Mutating a minibinder against a Panacea domain-containing protein from Demequina

A tryptophan sits among phenylalanines, leucines and charged residues near the C-terminal end of our target, a Panacea domain-containing protein from Demequina. Facing it is a three-helix minibinder of 71 residues. Every structure here is predicted, and every binding outcome is computed from those structures, with nothing measured.

The target sequence, possibly one domain of the protein: MTDARDFDVAQRIYQKLGWVDSWKLQKLTYYAQAWSLAWTGRPIFADRLEAWADGPVAPTLFRVNKYGRDHIHDTRLPDADISRLEPNALAIVDEVVRFYGEFDKPALVNLTHGERPWRAAYQRGKNSLIESVDMYRFYSELAEIGGAVPSRPAMSVDVVNDDVFDAAFEAELPRWTRTLERLAQ

The starting binder: MFEELIEELDEVIEYGKKHNLLTEVQLEVLEELKEMVEELRDDPDSEKKDKKLEEIIDELRRFLRRRLRRR

Co-folded model of the target and the binder:
Amino acid sequence: MTDARDFDVAQRIYQKLGWVDSWKLQKLTYYAQAWSLAWTGRPIFADRLEAWADGPVAPTLFRVNKYGRDHIHDTRLPDADISRLEPNALAIVDEVVRFYGEFDKPALVNLTHGERPWRAAYQRGKNSLIESVDMYRFYSELAEIGGAVPSRPAMSVDVVNDDVFDAAFEAELPRWTRTLERLAQ
Amino acid sequence: MFEELIEELDEVIEYGKKHNLLTEVQLEVLEELKEMVEELRDDPDSEKKDKKLEEIIDELRRFLRRRLRRR
Repeated sequence: MTDARDFDVAQRIYQKLGWVDSWKLQKLTYYAQAWSLAWTGRPIFADRLEAWADGPVAPTLFRVNKYGRDHIHDTRLPDADISRLEPNALAIVDEVVRFYGEFDKPALVNLTHGERPWRAAYQRGKNSLIESVDMYRFYSELAEIGGAVPSRPAMSVDVVNDDVFDAAFEAELPRWTRTLERLAQ
Repeated sequence: MFEELIEELDEVIEYGKKHNLLTEVQLEVLEELKEMVEELRDDPDSEKKDKKLEEIIDELRRFLRRRLRRR
């Protein structure tokens, strides 16, 4: 469990980039969560992400950062505290900033529109929750394919790996394959 | 046949939960896959069963590959 909030991630993004428009900030915050799920199996924050018409949005961050902040270029978010971000989260945010930070808003909107987590949620209705499991599946697969994706940073992974557990799991796959072969006869 | 696969997946899920070897989204993936196998058991349409089971096996393969990469 983490105490980190979506606006803590956004505050780090401001720290790294200076001011960016509020919709670009939203997409970068979304991608930080997406790649955390893909690389570690864990979210950075528990705040909701929703599928809005112009892409993923964190509503809590939206409420904190709305009403004119864009035209005064204010980079200080109320209640934000970067110290809530654990070292893995900081590394993830910094890599997301490095990779996506050069994209403009229309490019980020277009990119997220082409990705299943947003599309699946948007098909359920405007402002529907983007499921963390959908993000985990999609961005994990994207990482496996490679190409134009962020690079996994050096991080400690705190999932206890049990070689016996993983070996037992791997041993089950041939049984499933044999079952499929029997069903096909 | 499907009952054996369901029991095996249950054992993997329960062991992983008991020993904190699975994150919340990883548990969700495995629970969804178990539900898919249960639906296949209850669906009389045999032609769809082999294709759907193949999809489940592919998802399990990807799931394990992702875990091994994290090491």

In the starting model, binder helices 1 and 3 lie against target F165, F169, W176, L180 and L183, while helix 2 meets target V133, Y136 and R137. Each round mutates the current lead, the best design so far, and is compared with it.

1. Does E28F/L53W weaken predicted binding? Yes, severely. In the starting design, binder E28 in helix 2 rests on target V133, and binder L53 in helix 3 fits against target T179, L180 and L183. The variant cannot be placed on the target with confidence. Large rings may crowd these spots, but either mutation could be responsible, and neither is kept.

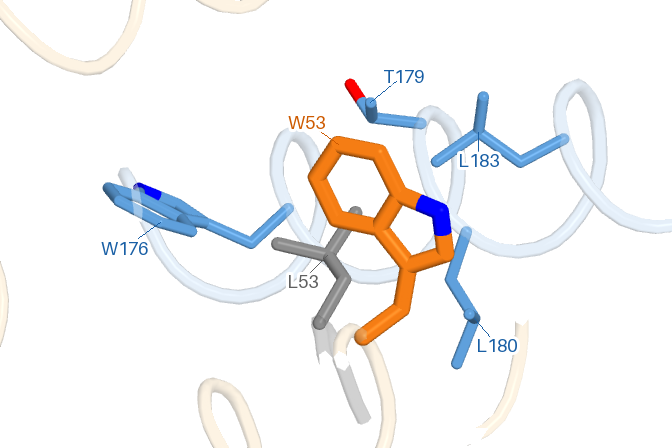
L53W overlaid on the earlier pose near target W176, T179, L180 and L183, with the old side chain gray, the new one orange and target residues blue. Here and below, any dashes link polar atoms that lie close in one sampled model; only those that persist from model to model count as bonds in the text.

2. Does the binder bind better with R70S/R71H? No, it is predicted to bind about the same. At the binder's C-terminus, R70 only grazes the target, whereas S70 makes a backbone hydrogen bond to target R152. Binder H71 rests on target V159, giving up the arginine's salt bridges to target D163 and D166. Those bridges may matter little, or the changes may cancel. The current lead stays.

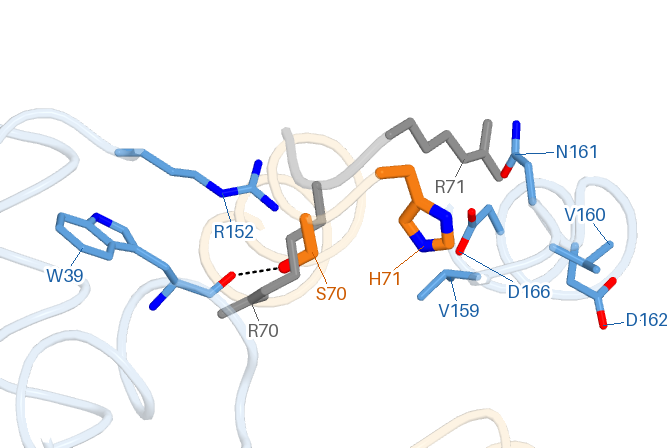
R70S/R71H beside target R152, V159, N161 and D166.

3. Is the I56Y variant predicted to bind more strongly? No, far more weakly, and its placement becomes unreliable. Binder I56 in helix 3 has no lasting contact with the target, so lost contacts cannot explain this. Perhaps the bulkier, more polar tyrosine disturbs the packing of the binder's own helices. Isoleucine stays.

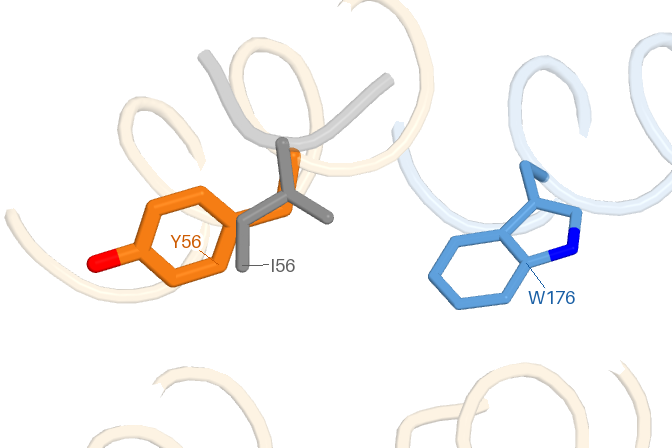
I56Y overlaid on the earlier pose near target W176.

4. If we order M36E/E54K, should we expect better or worse binding? Much better, and it becomes the current lead. Binder M36 in helix 2 makes no consistent contact, but E36 forms a salt bridge with target R137. In helix 3, binder E54 lies on target L180, while K54 just brushes target A184. The binder also repositions, bringing its E4 to target R182 and L183. The new charge pair at R137 is a plausible cause, though this round cannot separate the mutations.

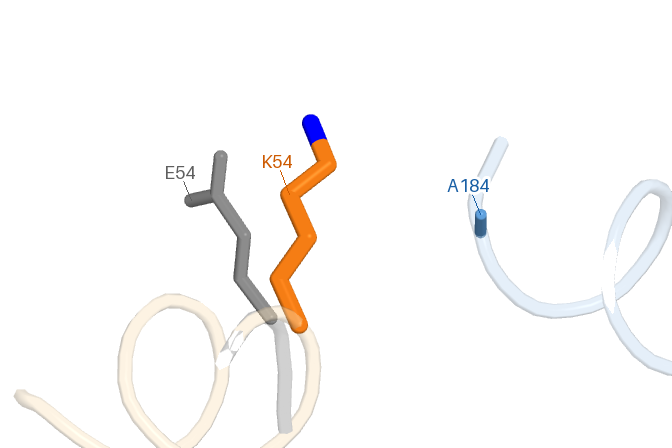
E54K near target A184, with the old binder overlaid on the new pose.

5. What does E28D/E59D do to predicted affinity? It lowers it sharply. Both mutations keep the charge and shorten the side chain. Binder D28 nearly loses the hold that E28 has on target V133, while D59 in helix 3 retains the salt bridge to target R137. Binder R66 also loses its bonds to target S140 and E141. Reach may matter here, though we cannot say at which position. Both glutamates stay.

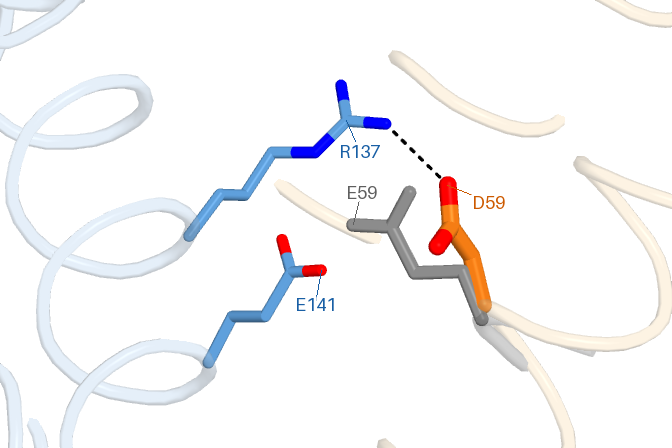
E59D beside target R137 and E141.

6. Is V12L/R61M worth synthesizing for tighter binding? Probably not, since predicted binding is essentially unchanged. Binder position 12 in helix 1 lies against target W176 as either valine or leucine, and position 61 in helix 3 lies against target L180 as either arginine or methionine. That suggests the arginine is offering its carbon chain more than its charge in this pose. Neither mutation is adopted.

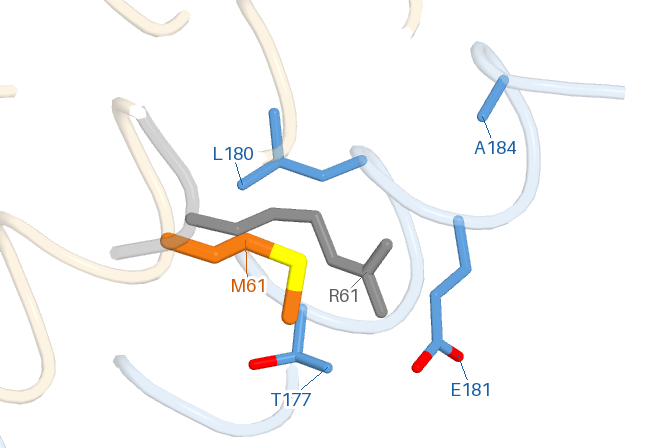
R61M near target T177, L180, E181 and A184.

7. Does E36D weaken predicted binding? Yes, it does. Binder E36 forms a salt bridge with target R137, which aspartate, one methylene shorter, scarcely reaches. Binder R66 also loses its hydrogen bond to target S140. Because this mutation comes alone and preserves the charge, it is good evidence that length matters at position 36. We keep glutamate.

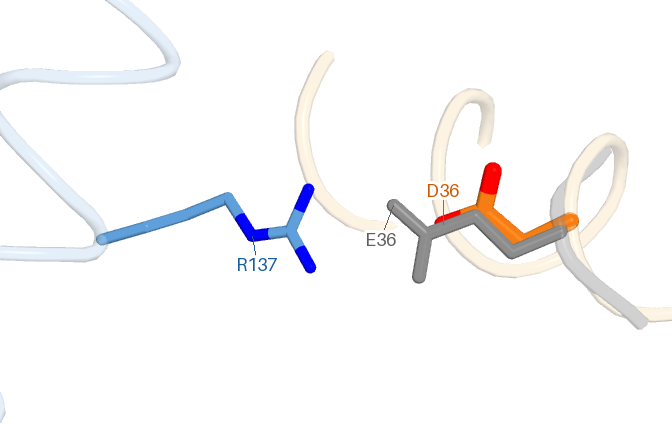
E36D beside target R137.

8. Does the binder bind better with E8Q/E36L? No, the prediction is much worse. Binder E8 in helix 1 touches target W176, T179 and L180, and Q8 retains only W176. Binder L36, with no charge to offer target R137, loses the salt bridge. That loss fits the previous round, although the glutamine may share the blame. The current lead stands.

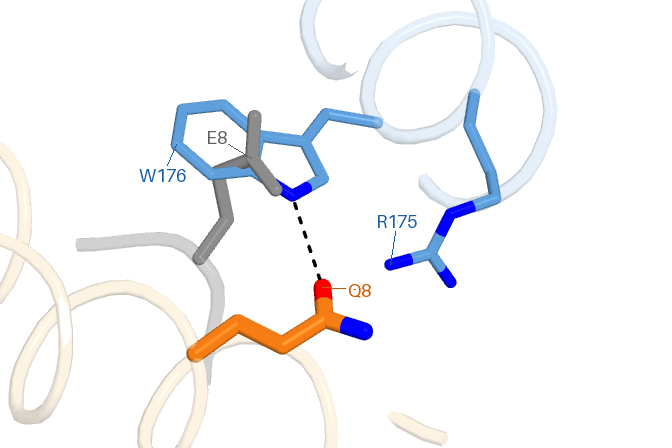
E8Q near target R175 and W176, with the old binder overlaid on the new pose.

9. Is the E11D/E36L variant predicted to bind more strongly? No, it appears far weaker and is set aside. Binder E11 in helix 1 forms a salt bridge with target R175 and a hydrogen bond with target W176. D11 holds neither, and binder L36 again has no bridge to target R137. The pose shifts and binder E8 takes over the bonds to R175 and W176, apparently without making up the loss.

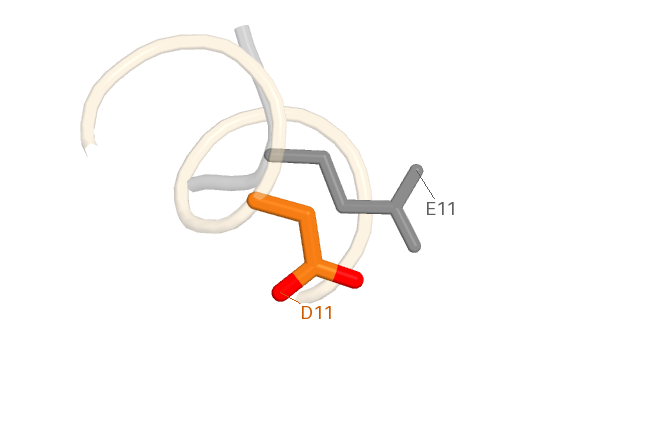
E11D, with the old binder overlaid on the new pose and no target residue close enough to draw.

10. If we order R71A, should we expect better or worse binding? Neither, it is about the same. In the current lead, the binder's terminal R71 has no lasting target contact, and alanine makes none either. The hydrogen bond from binder R66 to target S140 disappears too, so its loss alone probably does not explain rounds 5 and 7. Arginine stays.

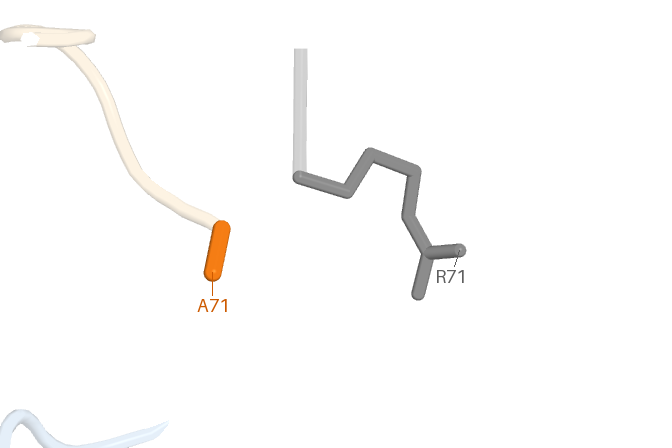
R71A, with the old binder overlaid on the new pose and no target residue within drawing range.

11. What does Y15F do to predicted affinity? It leaves it about where it is. Binder Y15 in helix 1 hydrogen-bonds to the backbone of target A168 and nestles against target A168, F169, E172 and W176. Phenylalanine loses the bond but keeps all that packing, so the hydroxyl seems dispensable in this pose. With nothing gained, tyrosine remains.

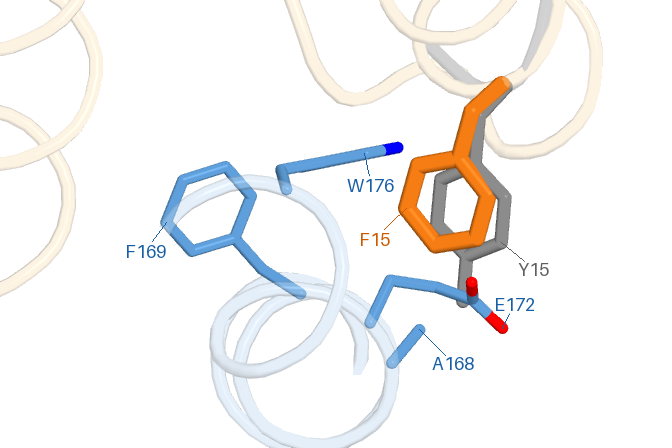
Y15F among target A168, F169, E172 and W176.

12. Is E36I/F63L worth synthesizing for tighter binding? No, it is predicted to bind much worse. Binder I36 cannot pair with target R137. In helix 3, binder F63 rests on the ring of target Y136, whereas L63 meets target F169 in a shifted pose. Another replacement of E36 thus accompanies a drop, although losing the aromatic contact may add to it. Neither mutation is kept.

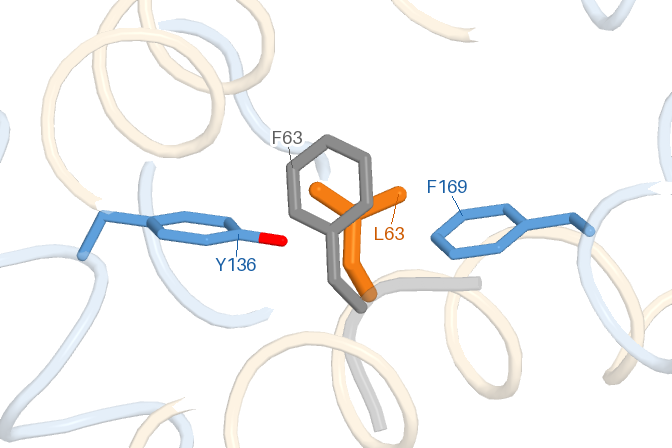
F63L near target Y136 and F169, with the old binder overlaid on the new pose.

13. Does R62P/R65L weaken predicted binding? Yes, greatly. Binder R62 forms a salt bridge with target E141, while P62 only skims target E144. Binder position 65 trades a faint contact with target E144 for a faint one with target F169. The pair removes positive charge beside an acidic patch, and proline, lacking a backbone amide hydrogen, may also distort helix 3. Both arginines stay.

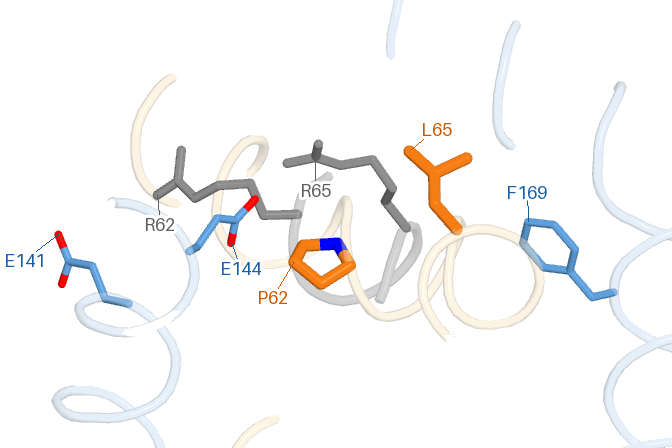
R62P/R65L near target E141, E144 and F169.

14. Does the binder bind better with E4Y? No, it is predicted to bind worse. Near the start of helix 1, binder E4 forms a salt bridge with target R182 and lies against target T179 and L183. Tyrosine keeps none of these contacts. A flexible acid seems to suit this arginine-bearing edge better than a neutral ring, and E4 remains.

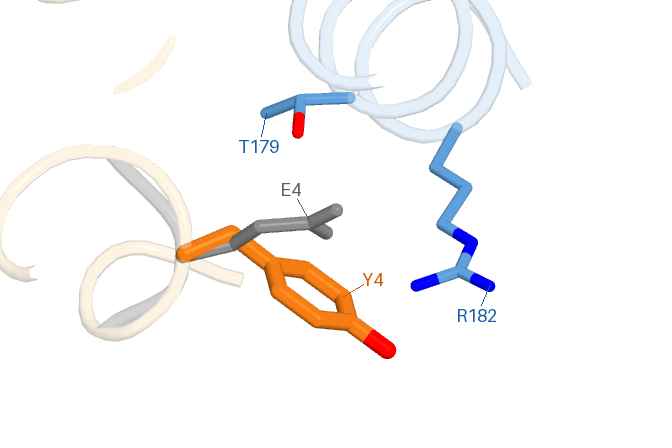
E4Y near target T179 and R182, with the old binder overlaid on the new pose.

15. Is the L22F variant predicted to bind more strongly? Yes, and it becomes the current lead. Binder position 22, in the loop between helices 1 and 2, has no consistent target contact as either residue. Elsewhere, binder H19 gains contact with target A168, and binder E32 with target V133. The ring may settle the loop and so act indirectly, but the contacts give no clear explanation.

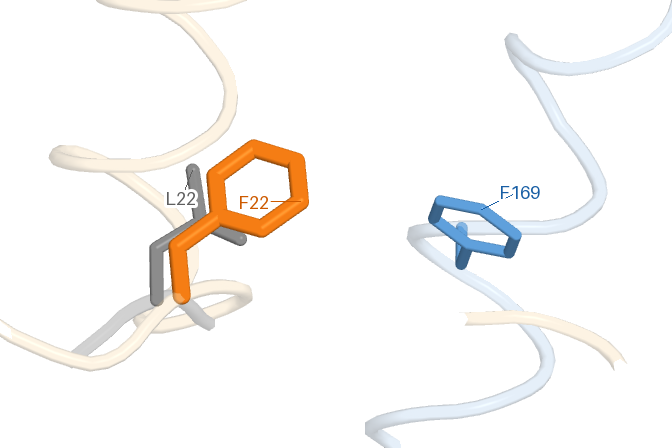
L22F near target F169.

16. If we order E8T/R71A, should we expect better or worse binding? Neither, it looks comparable. Binder T8 keeps the glutamate's contact with target W176 but lets go of target T179, which binder E4 picks up. Binder A71 loses only glancing contacts with target D162 and D166. Position 8 seems not to need a charge here, which points toward E36L as the main cost in round 8. The current lead is unchanged.

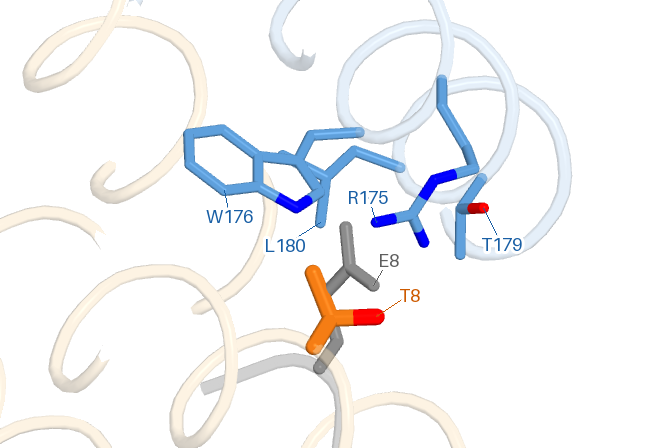
E8T beside target R175, W176, T179 and L180.

17. What does E11D/V29I do to predicted affinity? It lowers it substantially. Binder D11 keeps the salt bridge to target R175 and hydrogen-bonds to target W176, but sits near the like charge of target E172. In helix 2, binder I29 touches target V133, Y136 and R137, just as valine does. Repulsion or crowding could be responsible, and the contacts do not settle which. Both mutations are dropped.

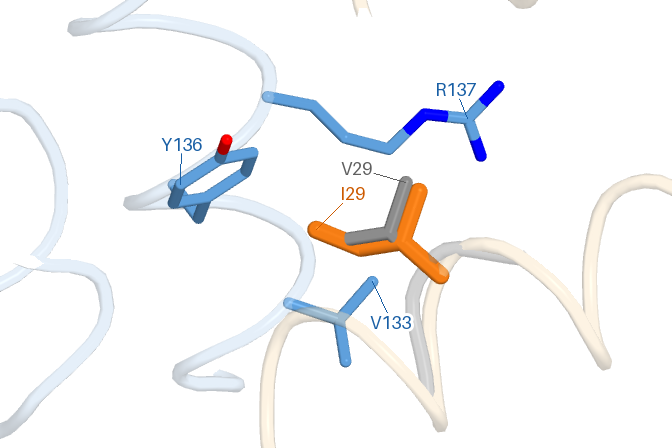
V29I against target V133, Y136 and R137.

18. Is Q26E/R61L worth synthesizing for tighter binding? Probably, since it is predicted to bind better, and it becomes the current lead. Binder E26 in helix 2 keeps the glutamine's contacts with target G41 and Y136. Binder R61 lies on target L180, but L61 meets target F169 and W176 as the pose shifts, and binder L5 returns to W176. Leucine suits those rings, while methionine in round 6 stays on L180 with no gain. Still, Q26E may contribute, so neither mutation earns sole credit.

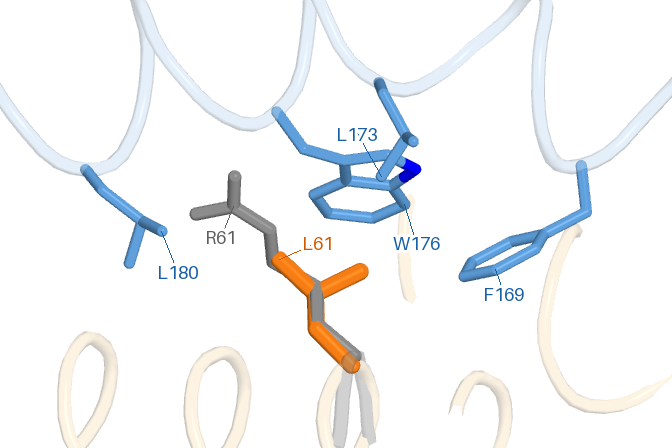
R61L near target F169, L173, W176 and L180, with the old binder overlaid on the new pose.

The best design overall comes from round 18 and carries L22F/Q26E/M36E/E54K/R61L. It is predicted to bind far better than the starting binder, with a confidently modelled interface.

Its sequence: MFEELIEELDEVIEYGKKHNLFTEVELEVLEELKEEVEELRDDPDSEKKDKKLKEIIDELLRFLRRRLRRR

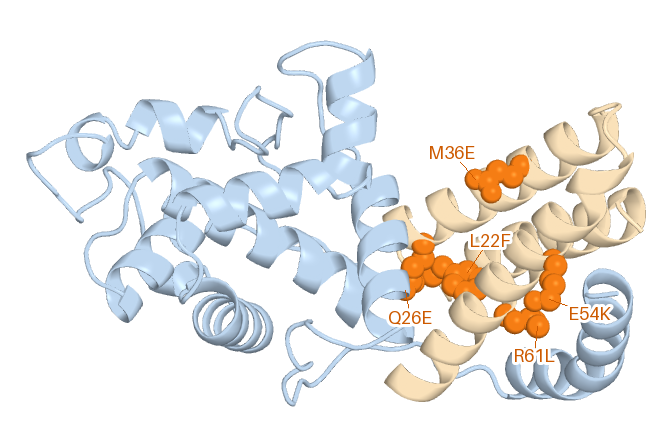
The final complex, with the target pale blue, the binder pale orange and the side chains that differ from the start as orange spheres.

So what does this target want? The predictions favor nonpolar side chains along its hydrophobic stretch. In the final model, binder L5, I57 and L61 cover target W176, binder L61 and L64 meet target F169, and binder L53 rests on target L183. Binder V12, Y15, L21 and F22 gather around target F165, while binder V29 and F63 lie on target Y136. Several of these positions are never mutated, so their roles rest on the model alone.

Around that stretch, the predictions favor opposite charges with enough reach. The best-supported case is glutamate at binder position 36, joining binder E32 and E59 at target R137. Binder E4 and E8 pair with target R175, and binder R62, R66 and R69 serve the acidic patch at target E141 and E144. Binder position 71 tolerates change, as does the loss of the hydroxyl at 15 in the pose tested.

The predictions argue against shortening E36 and against tyrosine at binder positions 4 or 56. From paired mutations, and so with less certainty, they also disfavor nonpolar residues at 36, large rings at 28 and 53, aspartate at 11, 28 and 59, and proline within helix 3.